# Nanobody replacements at the EutN interface

The target is EutN, a bacterial ethanolamine utilization protein. The site runs along its C-terminal strand and extends to the N-terminus and nearby loops.

Target sequence: MTLCRVTGSVTTTIKHESLRGKTLLVCQPIDPATGADRGKTMVAVDTVQAGVGDTVLVLDEGTAARKILGEPAAPIRTVITAIVDTVIVDGA

Starting nanobody: EVQLVESGGGLVQPGGSLRLSCAASGFTYESLLDYWVRQAPGKGLEWVSEIFDGNGDTKYPQSVRGRFTISRDNAKNTLYLQMNSLRPEDTAVYYCAKAELEPRSPLRVRLYIVRGQGTLVTVSS

Structure prediction before any mutation:
């Protein structure tokens, strides 16, 4: 699991794509303590209707991603599994 | 409530080593990861290392890679940071931190971050 900020979306011109209402989002890994960017962006399948600016949890496991997508040969290994709607520091 | 207590800081010469410990108690929610951050004088917080609860994967920034090692003893609920080949720029207050997850709905979580009060490491001749 990786904590990320959604920074954009992937827009493609695909009329016959078999993605069943799935959206591809650009995710920037962030430091939990500071919120600062950490590492390279990744593309993840959105299963939770996240938007740009949201904080999300991203699963980067090909077996789990293929199971969630129902596609054993899926070319995408990463799935947004949850929206973090609140971050509380020091129990406040 | 989660409580974190750091120990093991002190004065050390360049090239020396220290081992920091972080005793944790009072867990409420599902653990996501543990990590160390530091704050050098006059600077902001800098991430130093992390260890994921599930698979035990570790990550380090380039500034400490090969010199610092994070580890966790789950039986003792203790997080460690082994710091080797210390340099004057490693001088900072070191904090351990824990991130926990509270499920709010099938698709939404709340993230809790708890940080200890810190332990001072001074690297100087």
């Amino acid at each position: 699991m990786t904590l990320c900020r959604v920074t954009g979306s992937v827009t493609t011109t695909i009329k016959h794509e078999s993605l069943r209402g799935k959206t591809l989002l650009v995710c920037q890994p962030i430091d939990p303590a500071t919120g600062a960017d950490r590492g390279k962006t990744m593309v993840a399948v959105d299963t939770v209707q996240a938007g740009v600016g949201d904080t999300v949890l991203v699963l980067d496991e090909g077996t789990a991603a293929r199971k969630i997508l129902g596609e054993p040969a899926a070319p995408i290994r990463t799935v947004i599994t949850a929206i973090v709607d609140t971050v509380i520091v020091d129990g406040a | 409530e989660v409580q974190l207590v750091e120990s093991g800081g002190g004065l050390v010469q360049p090239g020396g080593s220290l081992r920091l410990s972080c005793a944790a108690s009072g867990f409420t929610y599902e653990s996501l990861l543990d990590y160390w951050v530091r704050q050098a004088p006059g600077k902001g917080l800098e991430w130093v290392s992390e260890i994921f609860d599930g698979n035990g994967d570790t990550k380090y920034p380039q500034s400490v890679r090969g010199r610092f090692t994070i580890s966790r003893d789950n039986a003792k609920n203790t997080l460690y940071l082994q710091m080797n080949s210390l340099r004057p720029e490693d001088t900072a207050v070191y904090y351990c931190a824990k991130a926990e997850l509270e499920p709010r709905s099938p698709l939404r979580v709340r993230l809790y971050i708890v940080r200890g009060q810190g332990t001072l490491v001074t690297v100087s001749s």

Numbering is sequential along each chain, without an antibody scheme. Binder CDR3 residues 107 to 113 pair with target I83 to D90 through backbone hydrogen bonds, while binder E50 in CDR2 forms a salt bridge with target R38. All structures and binding outcomes here are computed, not measured. Each mutant is built on and compared with the reference, the best design up to that point.

## R108K/V109A

The R108K/V109A mutant shows reduced predicted binding. In CDR3, alanine keeps the backbone hydrogen bonds to target I83 and D85 but loses valine's packing against target A82 and V84. Lysine shifts the neighbouring contact from target I83 to D85. Lost nonpolar contact is a plausible cause, though neither replacement is isolated.

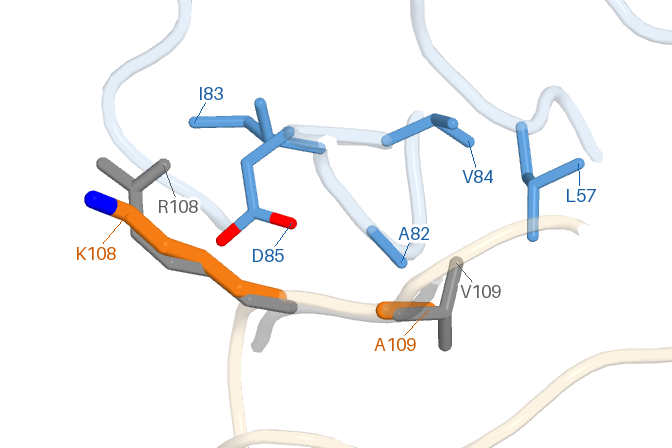
R108K/V109A near target A82, I83, V84 and D85, with old side chains gray, new ones orange and target residues blue. In every panel, a dashed line is a polar contact in that particular model; the text follows the consensus of the predictions, so the two can differ.

## V109F/I113F

The V109F/I113F mutant is expected to bind far less strongly. In the reference, binder V109 rests against target A82 and V84, and binder I113 against target P32 and V89. The mutant cannot be placed reliably, so crowding by either ring is only a conjecture.

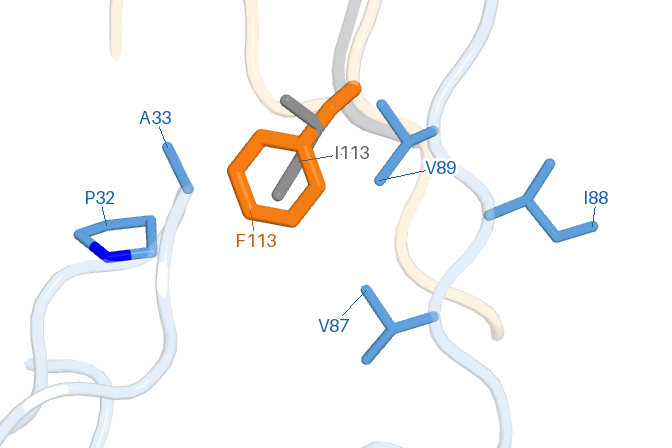
I113F with target P32, A33, V87, I88 and V89.

## I113W

Flag on I113W: a predicted affinity gain. Isoleucine, near the end of CDR3, touches target P32 and V89. Tryptophan meets target A33, V89 and D90 and keeps the backbone bonds to I88 and D90, while binder Y35 loses contact with target A33. The broad indole may better span the space between the target's loop and strand. This mutant becomes the reference.

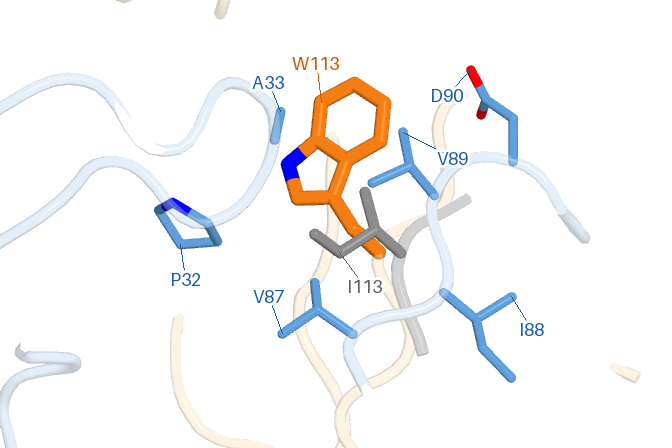
I113W with target P32, A33, V89 and D90.

## R104L/R108H

The R104L/R108H mutant shows improved binding in the model. Binder R104 only grazes target D85, whereas leucine packs against it. Histidine keeps arginine's contact with target I83 and adds packing and a hydrogen bond to D85. Close fit may matter more than positive charge around this aspartate, although the two contributions cannot be separated. Both CDR3 replacements join W113 in the reference.

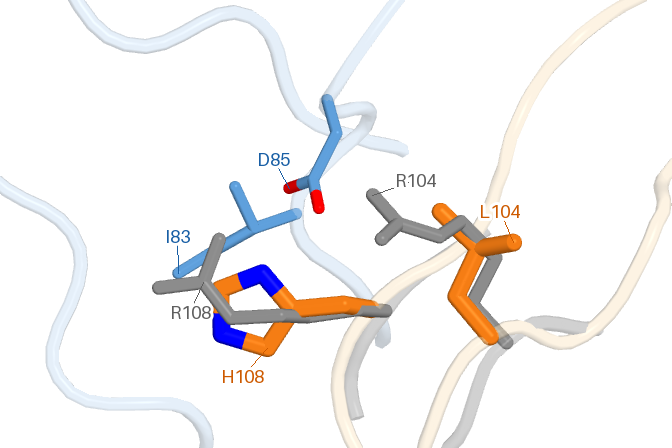
R104L/R108H beside target I83 and D85.

## L101F/R110E

The L101F/R110E mutant is predicted to bind much less strongly. In CDR3, phenylalanine keeps leucine's contact with target L57 and adds target M1, and binder L32 also reaches target L57. Glutamate largely gives up arginine's packing on target T86 and I88. A shorter, negative side chain may suit this aspartate-flanked strand poorly, but the phenylalanine could share the blame.

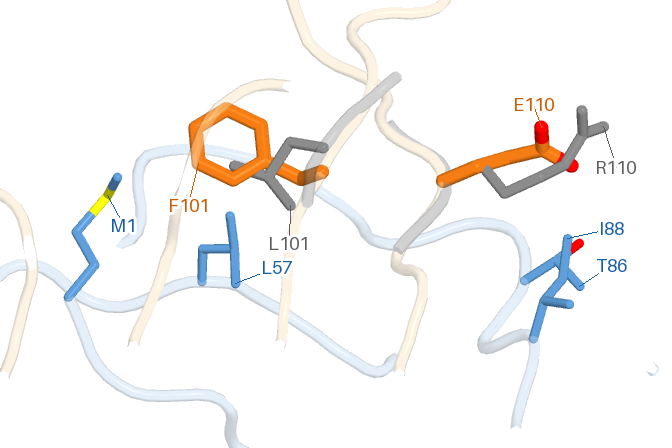
L101F/R110E with target M1, L57, T86 and I88.

## L101M

Flag on L101M: a computed loss of affinity. Leucine sits against target L57, while methionine only brushes target M1 and L57. The branched side chain probably fits this nonpolar spot more snugly than a flexible, linear one.

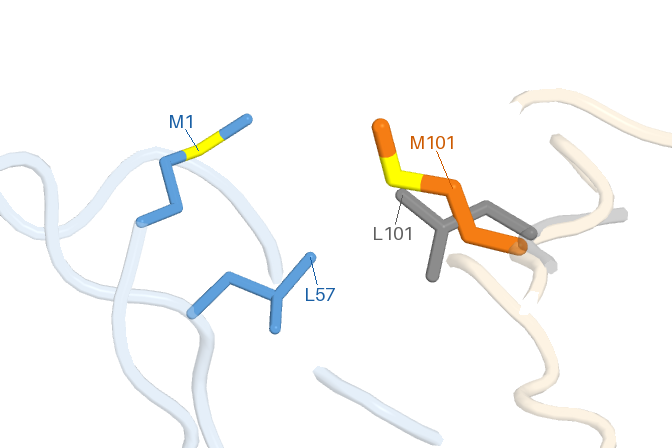
L101M near target M1 and L57.

## R110Y

The R110Y mutant shows sharply reduced predicted binding. Arginine lies across target T86 and I88 in the reference, but the mutant yields no dependable structure for comparison. A rigid ring may be unable to follow the strand as arginine's long, flexible chain does.

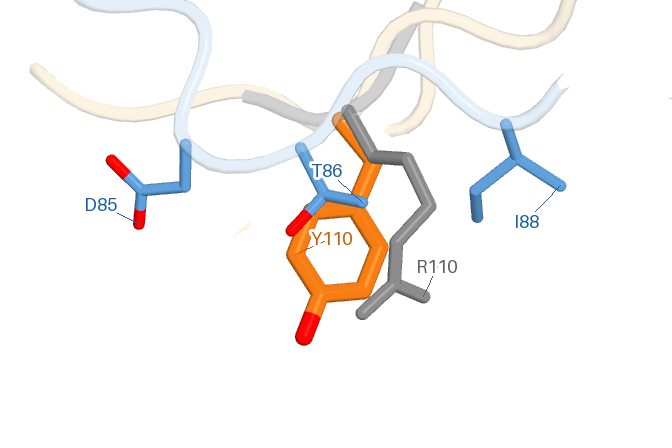
R110Y with target D85, T86 and I88.

## V109P

The V109P mutant probably binds far less strongly, according to the model. Valine packs against target A82 and V84 and makes backbone hydrogen bonds with target I83 and D85. Proline has no amide hydrogen to donate and restricts the backbone, so it plausibly breaks the strand pairing. The mutant's placement is too uncertain to confirm this.

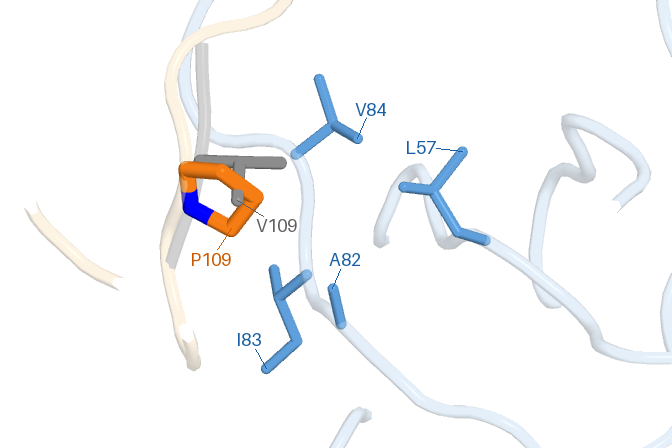
V109P with target L57, A82, I83 and V84.

## K59Q/H108K

Flag on K59Q/H108K: a large predicted affinity loss. Binder K59 in CDR2 only skims target T2, and glutamine makes no lasting contact. At binder position 108, lysine loses histidine's hydrogen bond to target D85 and most of its packing on I83 and D85. That looks the likelier cause, though it is not isolated, and a new hydrogen bond from binder R110 to target T86 does not compensate.

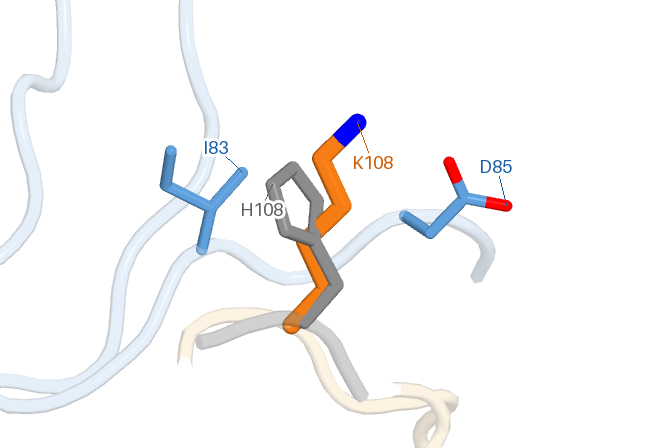
H108K beside target I83 and D85.

## L104Y

The L104Y mutant shows greatly reduced binding in the computation. Leucine rests against target D85, and with tyrosine the complex has no trustworthy arrangement. The ring may be too bulky for this part of CDR3, but there are no contacts to check that against.

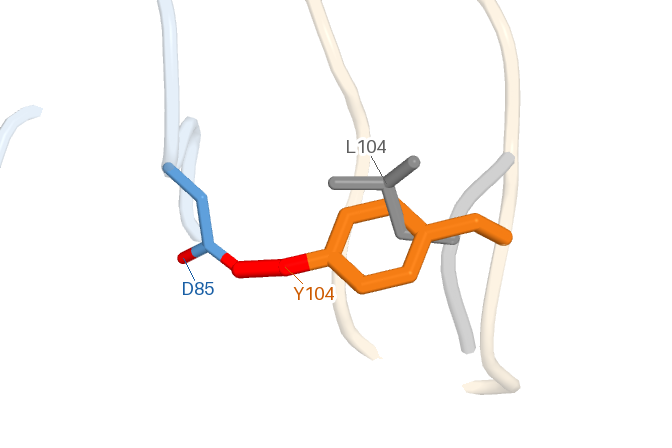
L104Y beside target D85.

## W113I

The W113I mutant is expected to bind less strongly. In the current reference, tryptophan covers target P32, A33 and V89. Isoleucine keeps the backbone bonds but touches only target V87 and V89, leaving the loop. This reversal supports the idea that the indole's reach is useful.

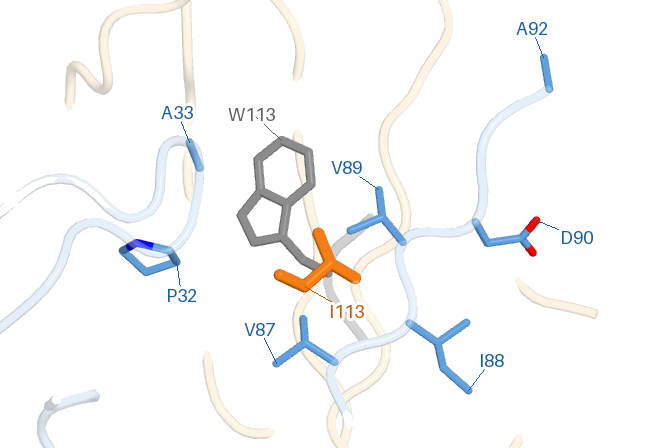
W113I with target P32, A33, V87 and V89.

## L104N/W113I

Flag on L104N/W113I: a steep drop in predicted affinity. Asparagine trades leucine's packing on target D85 for a hydrogen bond. Isoleucine holds target P32 and V89 but loses A33, and binder R110 comes away from target I88. The loss exceeds that of W113I alone, suggesting that asparagine adds a cost, perhaps because its hydrogen bond does not repay the lost packing.

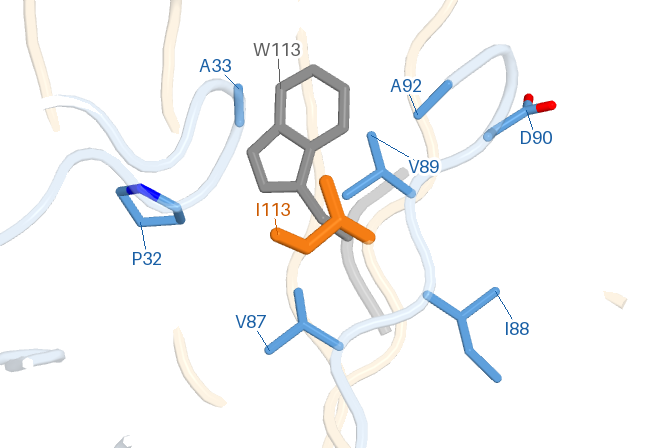
The W113I replacement of this pair, with target P32, A33, I88 and V89.

## Y112V

The Y112V mutant shows weaker modelled binding. Tyrosine in CDR3 lies against target I88, which valine hardly reaches. Valine generally favors strands, but it seems too short to cover this hydrophobic side chain.

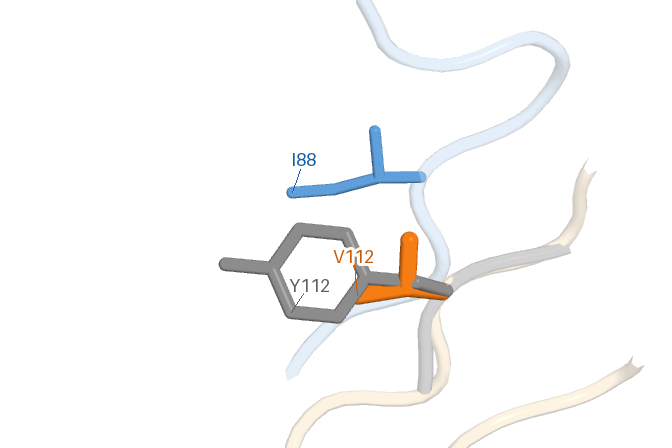
Y112V beside target I88.

## W113Y

The W113Y mutant is predicted to bind far less strongly. Tyrosine retains the backbone bonds and the contacts with target P32 and V89 but loses A33, and binder L111 no longer packs against target L3. An aromatic ring alone is apparently insufficient here. These modest contact changes only partly explain the size of the loss.

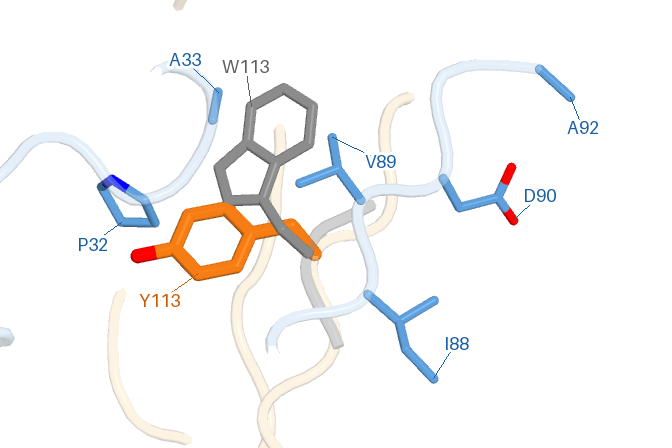
W113Y with target P32, A33, V89 and D90.

## V114I

Flag on V114I: little or no change in predicted affinity. At this last CDR3 position, both residues make only glancing contact with target D90, so the extra carbon appears to have little to act on. The reference keeps valine.

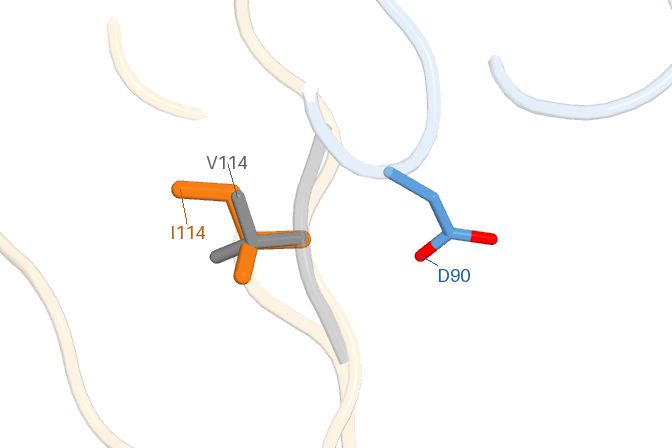
V114I beside target D90.

## F52M/H108L

The F52M/H108L mutant shows much lower predicted binding. Methionine in CDR2 touches target M1, as phenylalanine does. Leucine preserves packing on target I83 and D85 but cannot make histidine's hydrogen bond, and binder R110 gains a salt bridge with target D85. The missing hydrogen bond is a reasonable suspect, although F52M may also contribute.

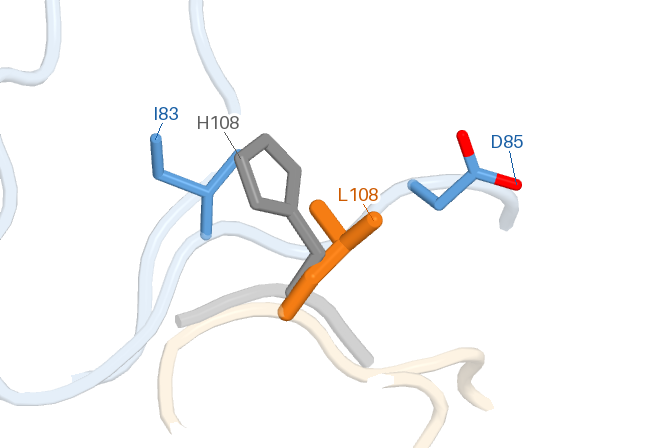
H108L beside target I83 and D85.

## F52D

The F52D mutant probably binds more strongly, according to the model. Phenylalanine's packing on target M1 gives way to a hydrogen bond from aspartate to that residue's backbone. The target's N-terminus seems to suit a small hydrogen-bond acceptor better than a nonpolar ring. The gain comes even though binder K59 now sits near the like-charged target R38. F52D is carried into the reference.

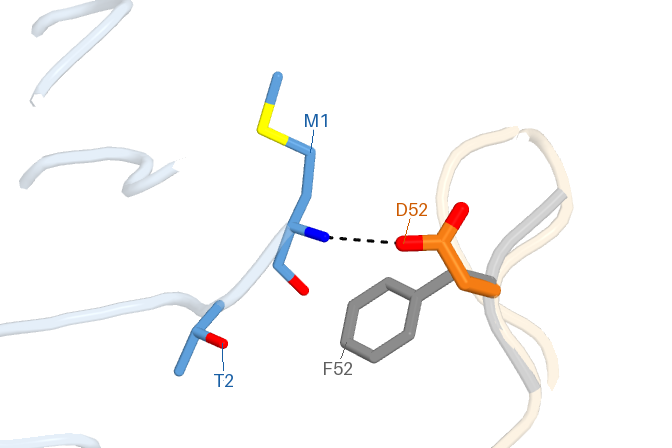
F52D with target M1 and T2.

## D57R/L111T

Flag on D57R/L111T: a predicted affinity loss. Binder D57 in CDR2 has no stable target contact, whereas arginine packs against target E61 and forms a salt bridge with it. In CDR3, threonine keeps the backbone bonds to target T86 and I88 but exchanges leucine's partners, target L3 and V87, for L57 and V84.

Elsewhere, binder L32 gains target L57, binder W113 gains target L3, and binder Y35 loses target P32. Binder K59 loses a hydrogen bond to target T2 and its closeness to target R38. A small polar residue in a hydrophobic patch may cost more than the salt bridge returns, but neither replacement is tested alone.

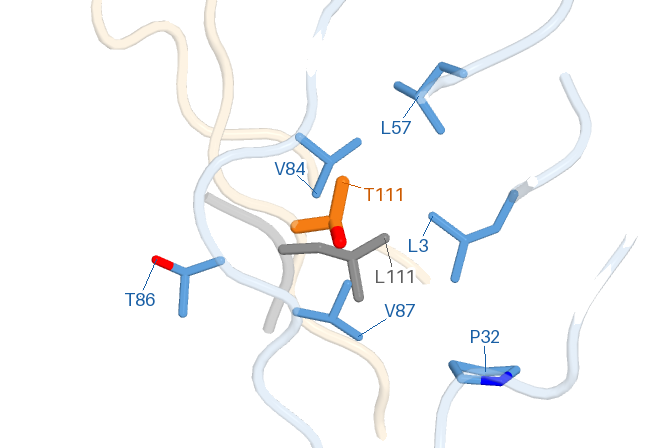
L111T with target L3, L57, V84 and V87.

## F52D/R104L/R108H/I113W

The best design of the series carries F52D/R104L/R108H/I113W. Its predicted binding is far better than that of the starting nanobody, and its interface is modelled with confidence.

Final nanobody: EVQLVESGGGLVQPGGSLRLSCAASGFTYESLLDYWVRQAPGKGLEWVSEIDDGNGDTKYPQSVRGRFTISRDNAKNTLYLQMNSLRPEDTAVYYCAKAELEPLSPLHVRLYWVRGQGTLVTVSS

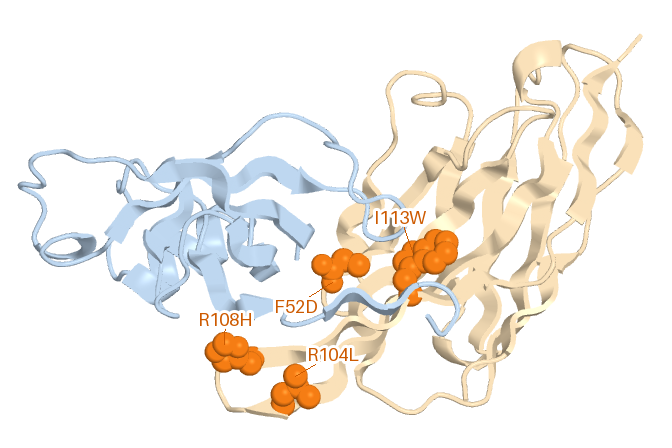
The whole final complex, with the target pale blue, the binder pale orange and side chains that differ from the start as orange spheres.

## What EutN wants from a binder

The predictions favor a CDR3 that pairs with target I83 to D90 through the backbones of binder positions 107, 109, 111 and 113. Their side chains are hydrophobic: leucine on target V48, valine on A82 and V84, leucine on L3 and V87, and tryptophan across P32, A33 and V89. The evidence is clearest at binder position 113, where tryptophan outranks both isoleucine and tyrosine.

Around this core, single replacements favor keeping binder L101 against target L57, and binder R110 and Y112 over target I88. Near target D85, the preferred binder pair is L104 and H108, combining packing with a hydrogen bond, although histidine's role is inferred only from double mutants. At the target's N-terminus, aspartate is favored over phenylalanine at binder position 52.

The predictions disfavor proline at binder position 109, tyrosine at 104, 110 or 113, and side chains that loosen existing packing, such as methionine at 101 or valine at 112. A new hydrogen bond or salt bridge is no guarantee of better predicted binding when established contacts are lost along with it.